Edits to a nanobody against a VapC family toxin

The target was a type II toxin-antitoxin system VapC family toxin from a Deltaproteobacteria bacterium.

Target sequence: MVVLDTCAWLWMCSESTKLSRAAREAITREQRHDGLVVSIISAWEIAKLVQKAKLSFSIPCSEWIEGAVRADGVTMHPLTPEICVESTELPGVFHGDPADQLIVATARLLGAPVVTGDRKIRDYAHVATLW

Starting nanobody, numbered sequentially along the chain: QVQLVESGGGLVQAGGSLRLSCTASGRTFGNLGFAWFRQAPGKERDRVSAISGGLGLAWYHDSVKGRFTISRDNAKNTVYLQMNSLKPEDTAVYYCAAHEIGRTDGGTGYQYWGQGTQVTVSS

Predicted starting complex, target first:
């Protein structure tokens, strides 16, 4: 089981060359076991990037998200009250924004690594990462 | 650079079918998104259908849902538009366009365009 951050999910779904070799291998391995977890906050992050014209798709954003949540091996994880509280009580110093905090809290509570190229998450000592 | 070449346009009677092809050259085809646009005389250019890079997710304008099918063949670097049950109002120049996901250069549209192919549907 692995948690994909927003960019890793986006790049997996778009067949981007920006995924590292280790990220691609982990995704391929976990797909066979339905072991890809994506926080629902990542769908919101993608929608915000489209709203801000920082990201665009060839199809409407809503259609893309509807298809991407059904990507092979992916399970969308809800923002539970426990995750919300954990995201504000992360041990040590974490420099990520609120969405990063929710993704990290999700991974910590699942006991799973985060697939991420984001240095703020990779440098954080209290979650395992893959990249 | 990506170059797009459309083909398959022509004259057809109402109720007939045509298949448009768009062949891409230059870059990696599989992670590009594509769309078909059409423009009738005196009208604005409208997006008819689109297909995402990667997952190949399809979208259709309501005016063509159930009649048109977009598909892609990555081995041939080609996108298709199968147009069935054609109506005179489908008469237009059809353009293929390509989109690079993740572009942040300020563009929100399609970065590459073909020259168009004429589709004429007679009553």
């Amino acid at each position: 089981m692995v948690v994909l951050d927003t960019c890793a999910w986006l790049w997996m779904c778009s067949e981007s060359t920006k995924l590292s070799r280790a990220a691609r291998e982990a995704i391929t391995r976990e797909q066979r076991h339905d072991g890809l977890v994506v926080s629902i906050i990542s769908a919101w992050e993608i929608a915000k990037l489209v709203q801000k014209a920082k990201l665009s798709f060839s199809i409407p954003c809503s259609e893309w998200i509807e298809g991407a949540v059904r990507a092979d091996g992916v399970t969308m994880h809800p923002l539970t009250p426990e995750i919300c509280v954990e995201s504000t009580e992360l041990p040590g110093v974490f420099h990520g924004d609120p969405a990063d905090q929710l993704i990290v809290a999700t991974a910590r509570l699942l006991g799973a690594p985060v697939v991420t190229g984001d240095r703020k998450i990779r440098d954080y000592a209290h979650v395992a990462t893959l990249w | 650079q990506v170059q797009l070449v459309e083909s398959g346009g022509g004259l057809v009677q109402a109720g007939g079918s045509l298949r448009l092809s768009c062949t891409a050259s230059g870059r990696t085809f599989g992670n590009l998104g594509f769309a078909w646009f059409r423009q009738a005389p005196g009208k604005e250019r409208d997006r008819v259908s689109a297909i995402s890079g990667g997952l190949g997710l399809a979208w259709y304008h309501d005016s063509v849902k159930g009649r048109f099918t977009i598909s892609r063949d990555n081995a041939k670097n080609t996108v298709y538009l199968q147009m069935n049950s054609l109506k005179p109002e489908d008469t237009a120049v059809y353009y293929c366009a390509a989109h690079e996901i993740g572009r942040t250069d300020g563009g929100t549209g399609y970065q590459y365009w073909g020259q168009g192919t004429q589709v004429t549907v007679s009553s």

Every structure and change in binding described here was computed, not measured.

1. The first round made S52D and G54N in the binder's CDR2, and predicted affinity was far lower. S52 had rested against the target's I59, while G54 had just grazed target C13, S14 and E15. The variant could not be placed reliably. A charge beside isoleucine or a side chain where glycine had none could each have been responsible. The starting design remained the parent, the best design so far.

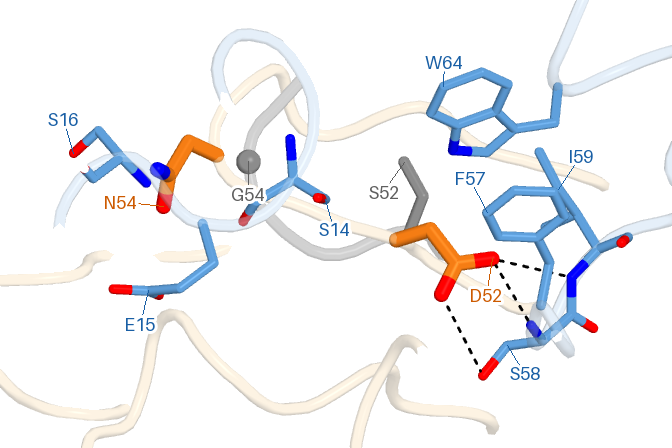
S52D and G54N near target S14, E15 and I59, with old side chains in gray, new ones in orange and target residues in blue. In every panel, a dashed line is a polar contact in that particular model; the discussion ignores those that don't recur across predictions.

2. G33L in CDR1 and G102R in CDR3 gave much lower predicted affinity. Both glycines had made only marginal contact, G33 with the target's S58 and G102 with its L55 and S56. Either large replacement might have crowded the interface, but without a dependable model of the complex there was no telling which. Neither was kept.

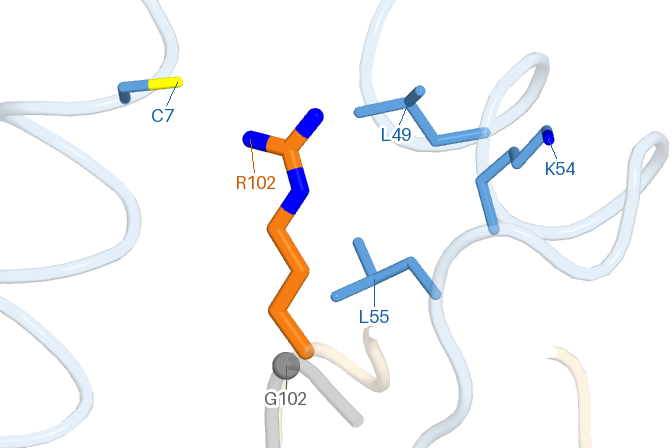
G102R with target C7, L49, K54 and L55.

3. G30S and N31S in CDR1, with H99G and G107A in CDR3, left predicted affinity about the same. S30 gained a hydrogen bond to target E15, S31 stayed in light contact, and position 107 had no lasting contact either way. Removing the histidine cost its hydrogen bonds to target S56 and its packing along S56, F57 and S58. A gain and a loss may have cancelled, and the parent stayed.

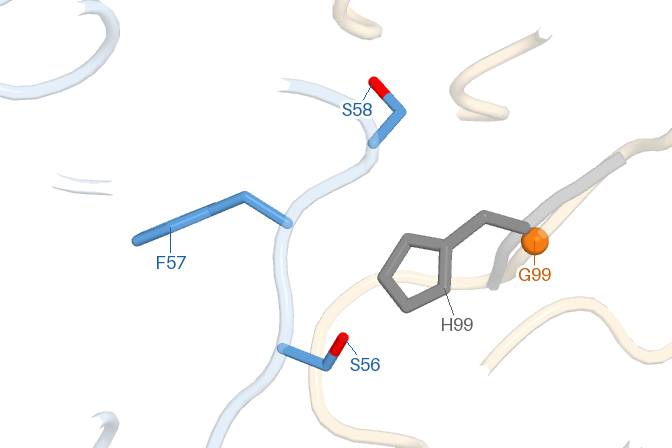
H99G beside target S56, F57 and S58.

4. With G30S in CDR1 and I101V in CDR3, predicted affinity was higher. Serine again hydrogen-bonded to the target's E15, which glycine had only brushed, and a hydroxyl is a natural partner for a carboxylate. Valine kept isoleucine's packing against target S14 and F57 with one carbon fewer. The new bond was the more visible explanation, although the edits were not tested apart. This became the parent.

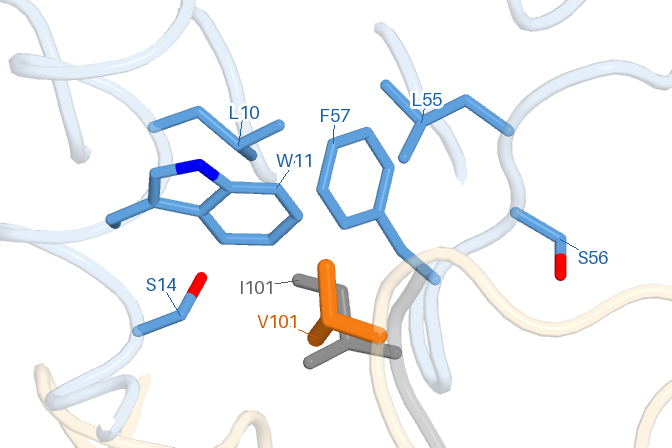
I101V among target L10, W11, S14 and F57.

5. N31S in CDR1 plus G109P in CDR3 made no real difference to predicted affinity. The shorter serine gave up asparagine's packing on target E15 for faint contact with S14 through S16, and the proline just reached target S56 and F57. Binder V101 picked up the target's W11, while binder H99 lost a hydrogen bond to target S56. These small trades were not carried forward.

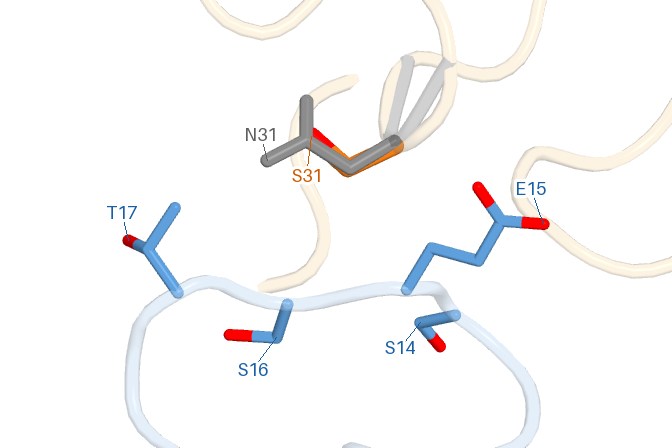
N31S next to target S14, E15, S16 and T17.

6. This round combined N31Q in CDR1 with G54K, L55I and L57I in CDR2, and predicted affinity came out far lower. In the parent, binder L55 had shared a backbone hydrogen bond with target C13 and packed on C13, A68 and A71, while binder L57 lay against target I59, W64 and G67. Isoleucine branches nearer the backbone and may have fitted these helical surfaces poorly, but G54 had also been replaced again. No trustworthy complex emerged to settle it, and the parent was retained.

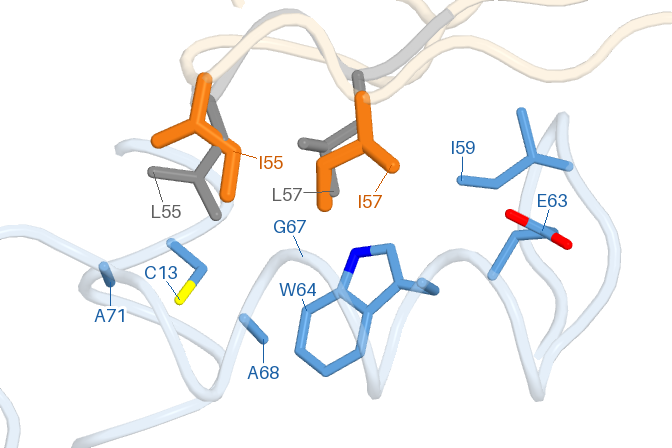
L57I and L55I with target C13, I59, W64, G67, A68 and A71.

7. G33H in CDR1, S52N and G54M in CDR2, and H99Q in CDR3 sent predicted affinity sharply lower, with no convincing placement on the target. Three small residues near the target's S58, I59 and C13 through E15 had all grown, so crowding was plausible. Losing H99 seemed an unlikely sole cause, since round 3 had tolerated glycine there. All four edits were dropped.

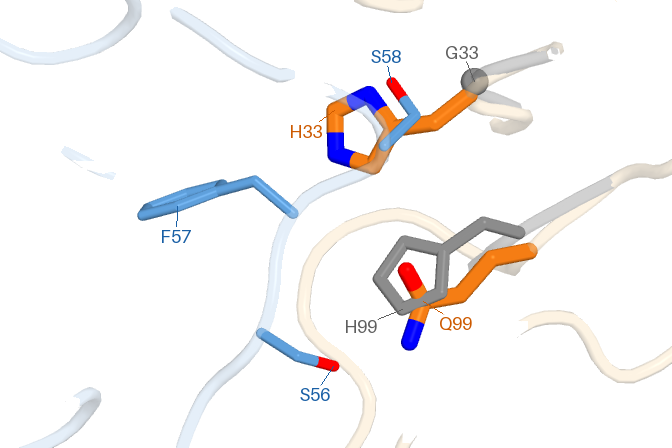
H99Q and G33H by target S56, F57 and S58, with the variant superimposed on the earlier design's pose.

8. The edits were S52T in CDR2 and R103I, T104S and G107A in CDR3, and predicted affinity was higher. R103 had offered a backbone hydrogen bond to target S56, whereas isoleucine packed against the target's L10, W11 and L49, a hydrophobic patch well suited to it. S104 exchanged threonine's packing on target L55 for a backbone bond with target K54. A107, previously out of contact, bonded to the backbone of target A53 and lay against K54 and L55. T52 still rested on target I59. Binder V101 also reached target L10, although H99 lost a bond to target S56. The added hydrophobic burial probably helped, but the four edits shared the credit and entered the parent together.

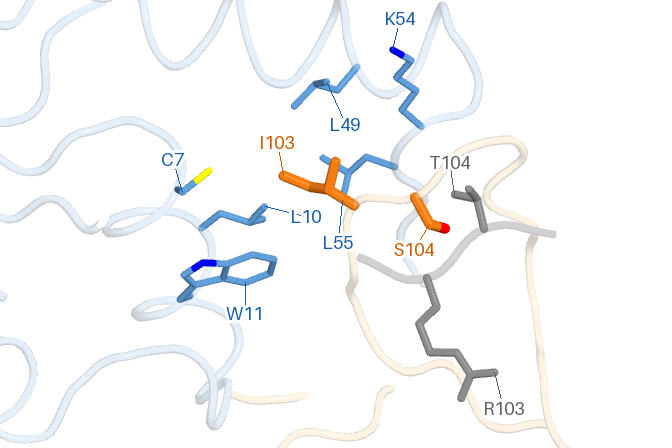
R103I and T104S with target L10, W11, L49, K54 and L55, the old binder being superimposed on the new pose.

9. After T52P and W59Y, both in CDR2, predicted affinity was much lower. Both old residues had packed on the target's I59, and the tryptophan had covered target P60 too. Proline restricts the backbone, and tyrosine offers a smaller, more polar ring, so either could have weakened this nonpolar contact. The binder's position was too uncertain to check, and the parent was unchanged.

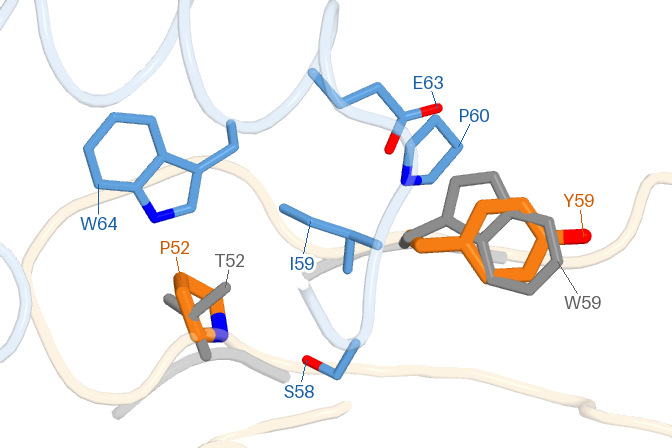
W59Y and T52P around target S58, I59, P60, E63 and W64.

10. Pairing N31S in CDR1 with G102R in CDR3 produced higher predicted affinity and a new parent. The contacts explained little: S31 lost asparagine's packing on target E15, and R102 only skimmed target W11, K54 and L55, as glycine had. The one gain was binder T108 packing on target A53. Arginine was evidently acceptable here, which cast suspicion on G33L in round 2, although CDR3 had changed since then.

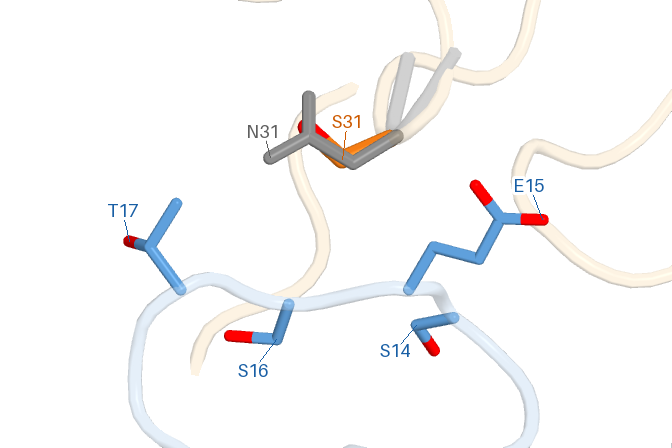
N31S alongside target S14, E15, S16 and T17.

11. Predicted affinity with G33P in CDR1 and H99F in CDR3 was far lower. Phenylalanine packed along target S56 through S58 as histidine had, but could not hydrogen-bond to the S56 backbone. Proline remained in slight contact with target S58. Elsewhere, binder S30, L57 and V101 lost their contacts with target E15, W64 and L10, respectively. Losses across all three CDRs suggested that the binder had shifted, and both edits were discarded.

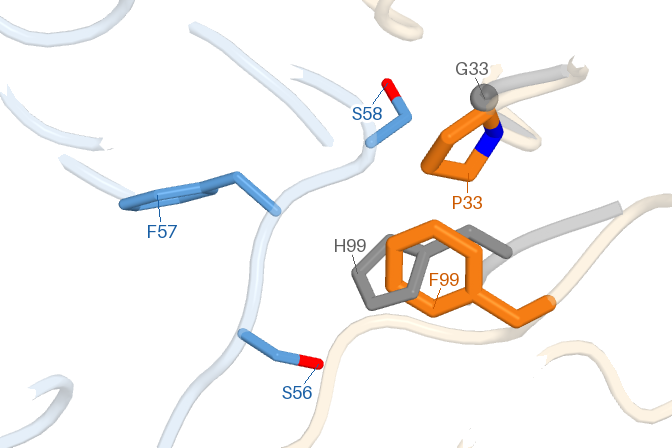
H99F and G33P facing target S56, F57 and S58.

12. G33S in CDR1 and Y110F in CDR3 yielded higher predicted affinity. Serine touched target S58 as lightly as glycine had, and phenylalanine kept tyrosine's packing on S58 while giving up the hydrogen bond to its backbone. Binder T108 gained packing on target K54 and L55 and a backbone bond to S56. Meanwhile binder H99 let go of target S56, and binder I51 lost its bond to target S58. The benefit may therefore have come from CDR3 resettling on this target loop. Both edits joined the parent.

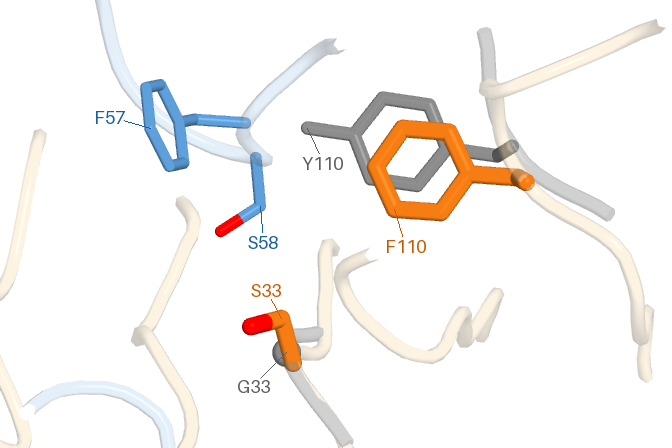
Y110F and G33S with target F57 and S58.

13. Two CDR3 edits, V101W and D105V, left predicted affinity far lower. Tryptophan kept valine's contacts with target L10, S14 and F57 and added target L55. However, V105 could not replace aspartate's salt bridge with target K54, and binder S104 and T108 lost their hold on K54 as well. The missing charge, the extra bulk or both probably loosened CDR3. The parent stood.

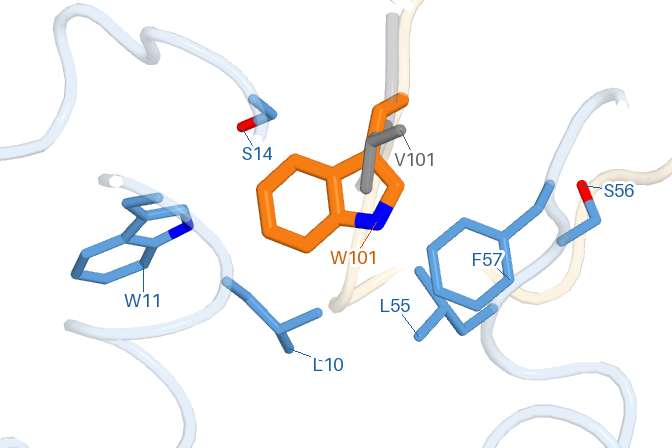
V101W amid target L10, W11, S14, L55 and F57.

14. For S31D in CDR1 with I51L in CDR2, predicted affinity was lower. Aspartate packed on the target's E15, which serine had only grazed, putting two negative charges together. L51, like isoleucine, hardly reached target S58. Binder G106 and A107 gained backbone bonds to the target, but T108 lost its contacts with target K54 through S56. Repulsion or that CDR3 rearrangement could have been the cost, and the edits were set aside.

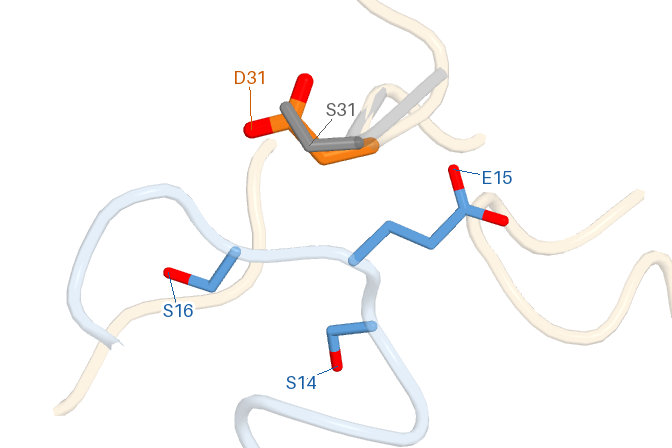
S31D next to target S14, E15 and S16.

15. W59E in CDR2 and S104V in CDR3 resulted in much lower predicted affinity and no credible bound arrangement. Glutamate replaced the broad ring over target I59 and P60 with a charge, near the target's own E63. S104 had bonded to target K54 through its backbone, which valine could do in principle. That made the tryptophan's loss the likelier problem, consistent with round 9. The parent was kept.

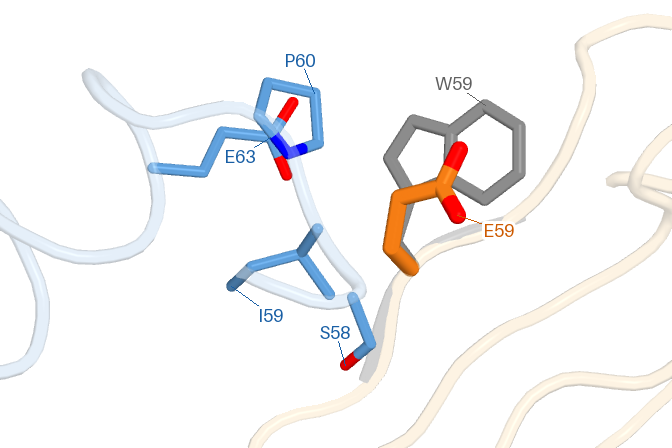
W59E near target I59, P60 and E63, with the variant overlaid on the earlier design's pose.

16. With I51V, G54I and L55R in CDR2 and S104R in CDR3, predicted affinity was again far lower. I54 packed along target C13 through S16. R55 bonded to the backbone of target G67, but lost leucine's backbone bond with target C13 and its packing on A68. Positions 51 and 104 kept their contacts. Binder S31 took over the bond to target E15 from S30, and binder L57 came off target W64. The bulkier CDR2 had probably been pushed out of place despite its new contacts, and nothing was carried forward.

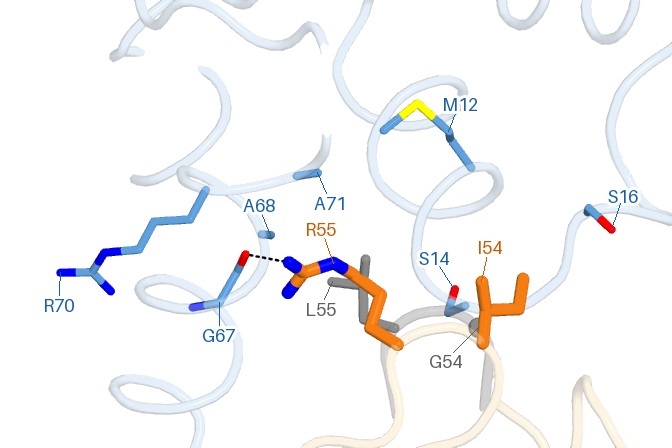
L55R and G54I with target S14, S16, G67, A68 and A71.

17. F34L in CDR1 and I51P in CDR2 led to far lower predicted affinity. Both old residues had been only just in touch with target S58. L34 gained a backbone bond to it, while P51 lost contact. Binder T52 left target I59, and binder L55 and S30 lost their bonds to target C13 and E15. Positions 34 and 51 usually point into a nanobody's core, so the edits may have disturbed the support beneath its loops. Neither was adopted.

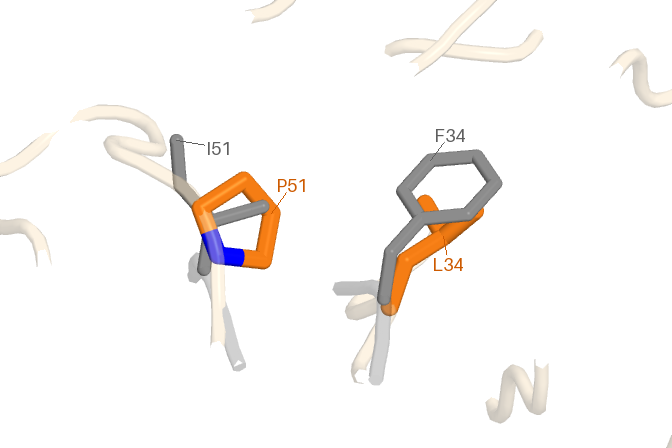
F34L and I51P, with no target residue near enough to be drawn.

The best design overall was the parent from round 12, with far higher predicted affinity than the start and a confidently modelled interface. It carried G30S, N31S, G33S, S52T, I101V, G102R, R103I, T104S, G107A and Y110F.

Final nanobody: QVQLVESGGGLVQAGGSLRLSCTASGRTFSSLSFAWFRQAPGKERDRVSAITGGLGLAWYHDSVKGRFTISRDNAKNTVYLQMNSLKPEDTAVYYCAAHEVRISDGATGFQYWGQGTQVTVSS

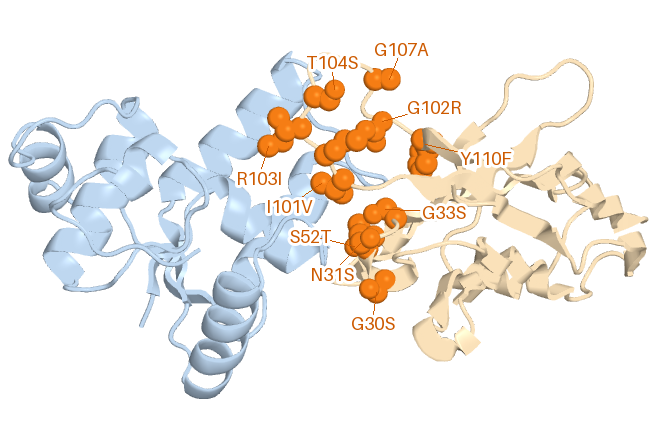
The whole final complex, with the target in pale blue, the binder in pale orange and side chains that differ from the start as orange spheres.

The predictions favored hydrophobic side chains on two parts of this target. In CDR3, the compact V101 and I103 covered target L10, W11, L49 and F57. In CDR2, L55, L57 and W59, helped by T52, covered target C13, I59, P60, W64, G67 and A68.

They also favored a close fit along the target loop from K54 to S58. Binder D105 supplied a negative charge for K54, S104 and T108 added backbone hydrogen bonds, H99 and framework R47 bonded to the S58 backbone, and A50 and F110 packed on S58. Near target E15, the favored design had serines at binder positions 30 and 31, with S30 providing the hydrogen bond.

Light contact did not mean spare room. The predictions favored keeping glycine at binder position 54, glycine or serine at 33, and serine or threonine at 52. They disfavored variants with proline at 33, 51 or 52, an acid at 31, 52 or 59, tryptophan at 101, or replacements for F34, I51, L55, L57, W59 or D105. Since every round changed several residues, these preferences rested on combinations of edits and were less certain for any single position.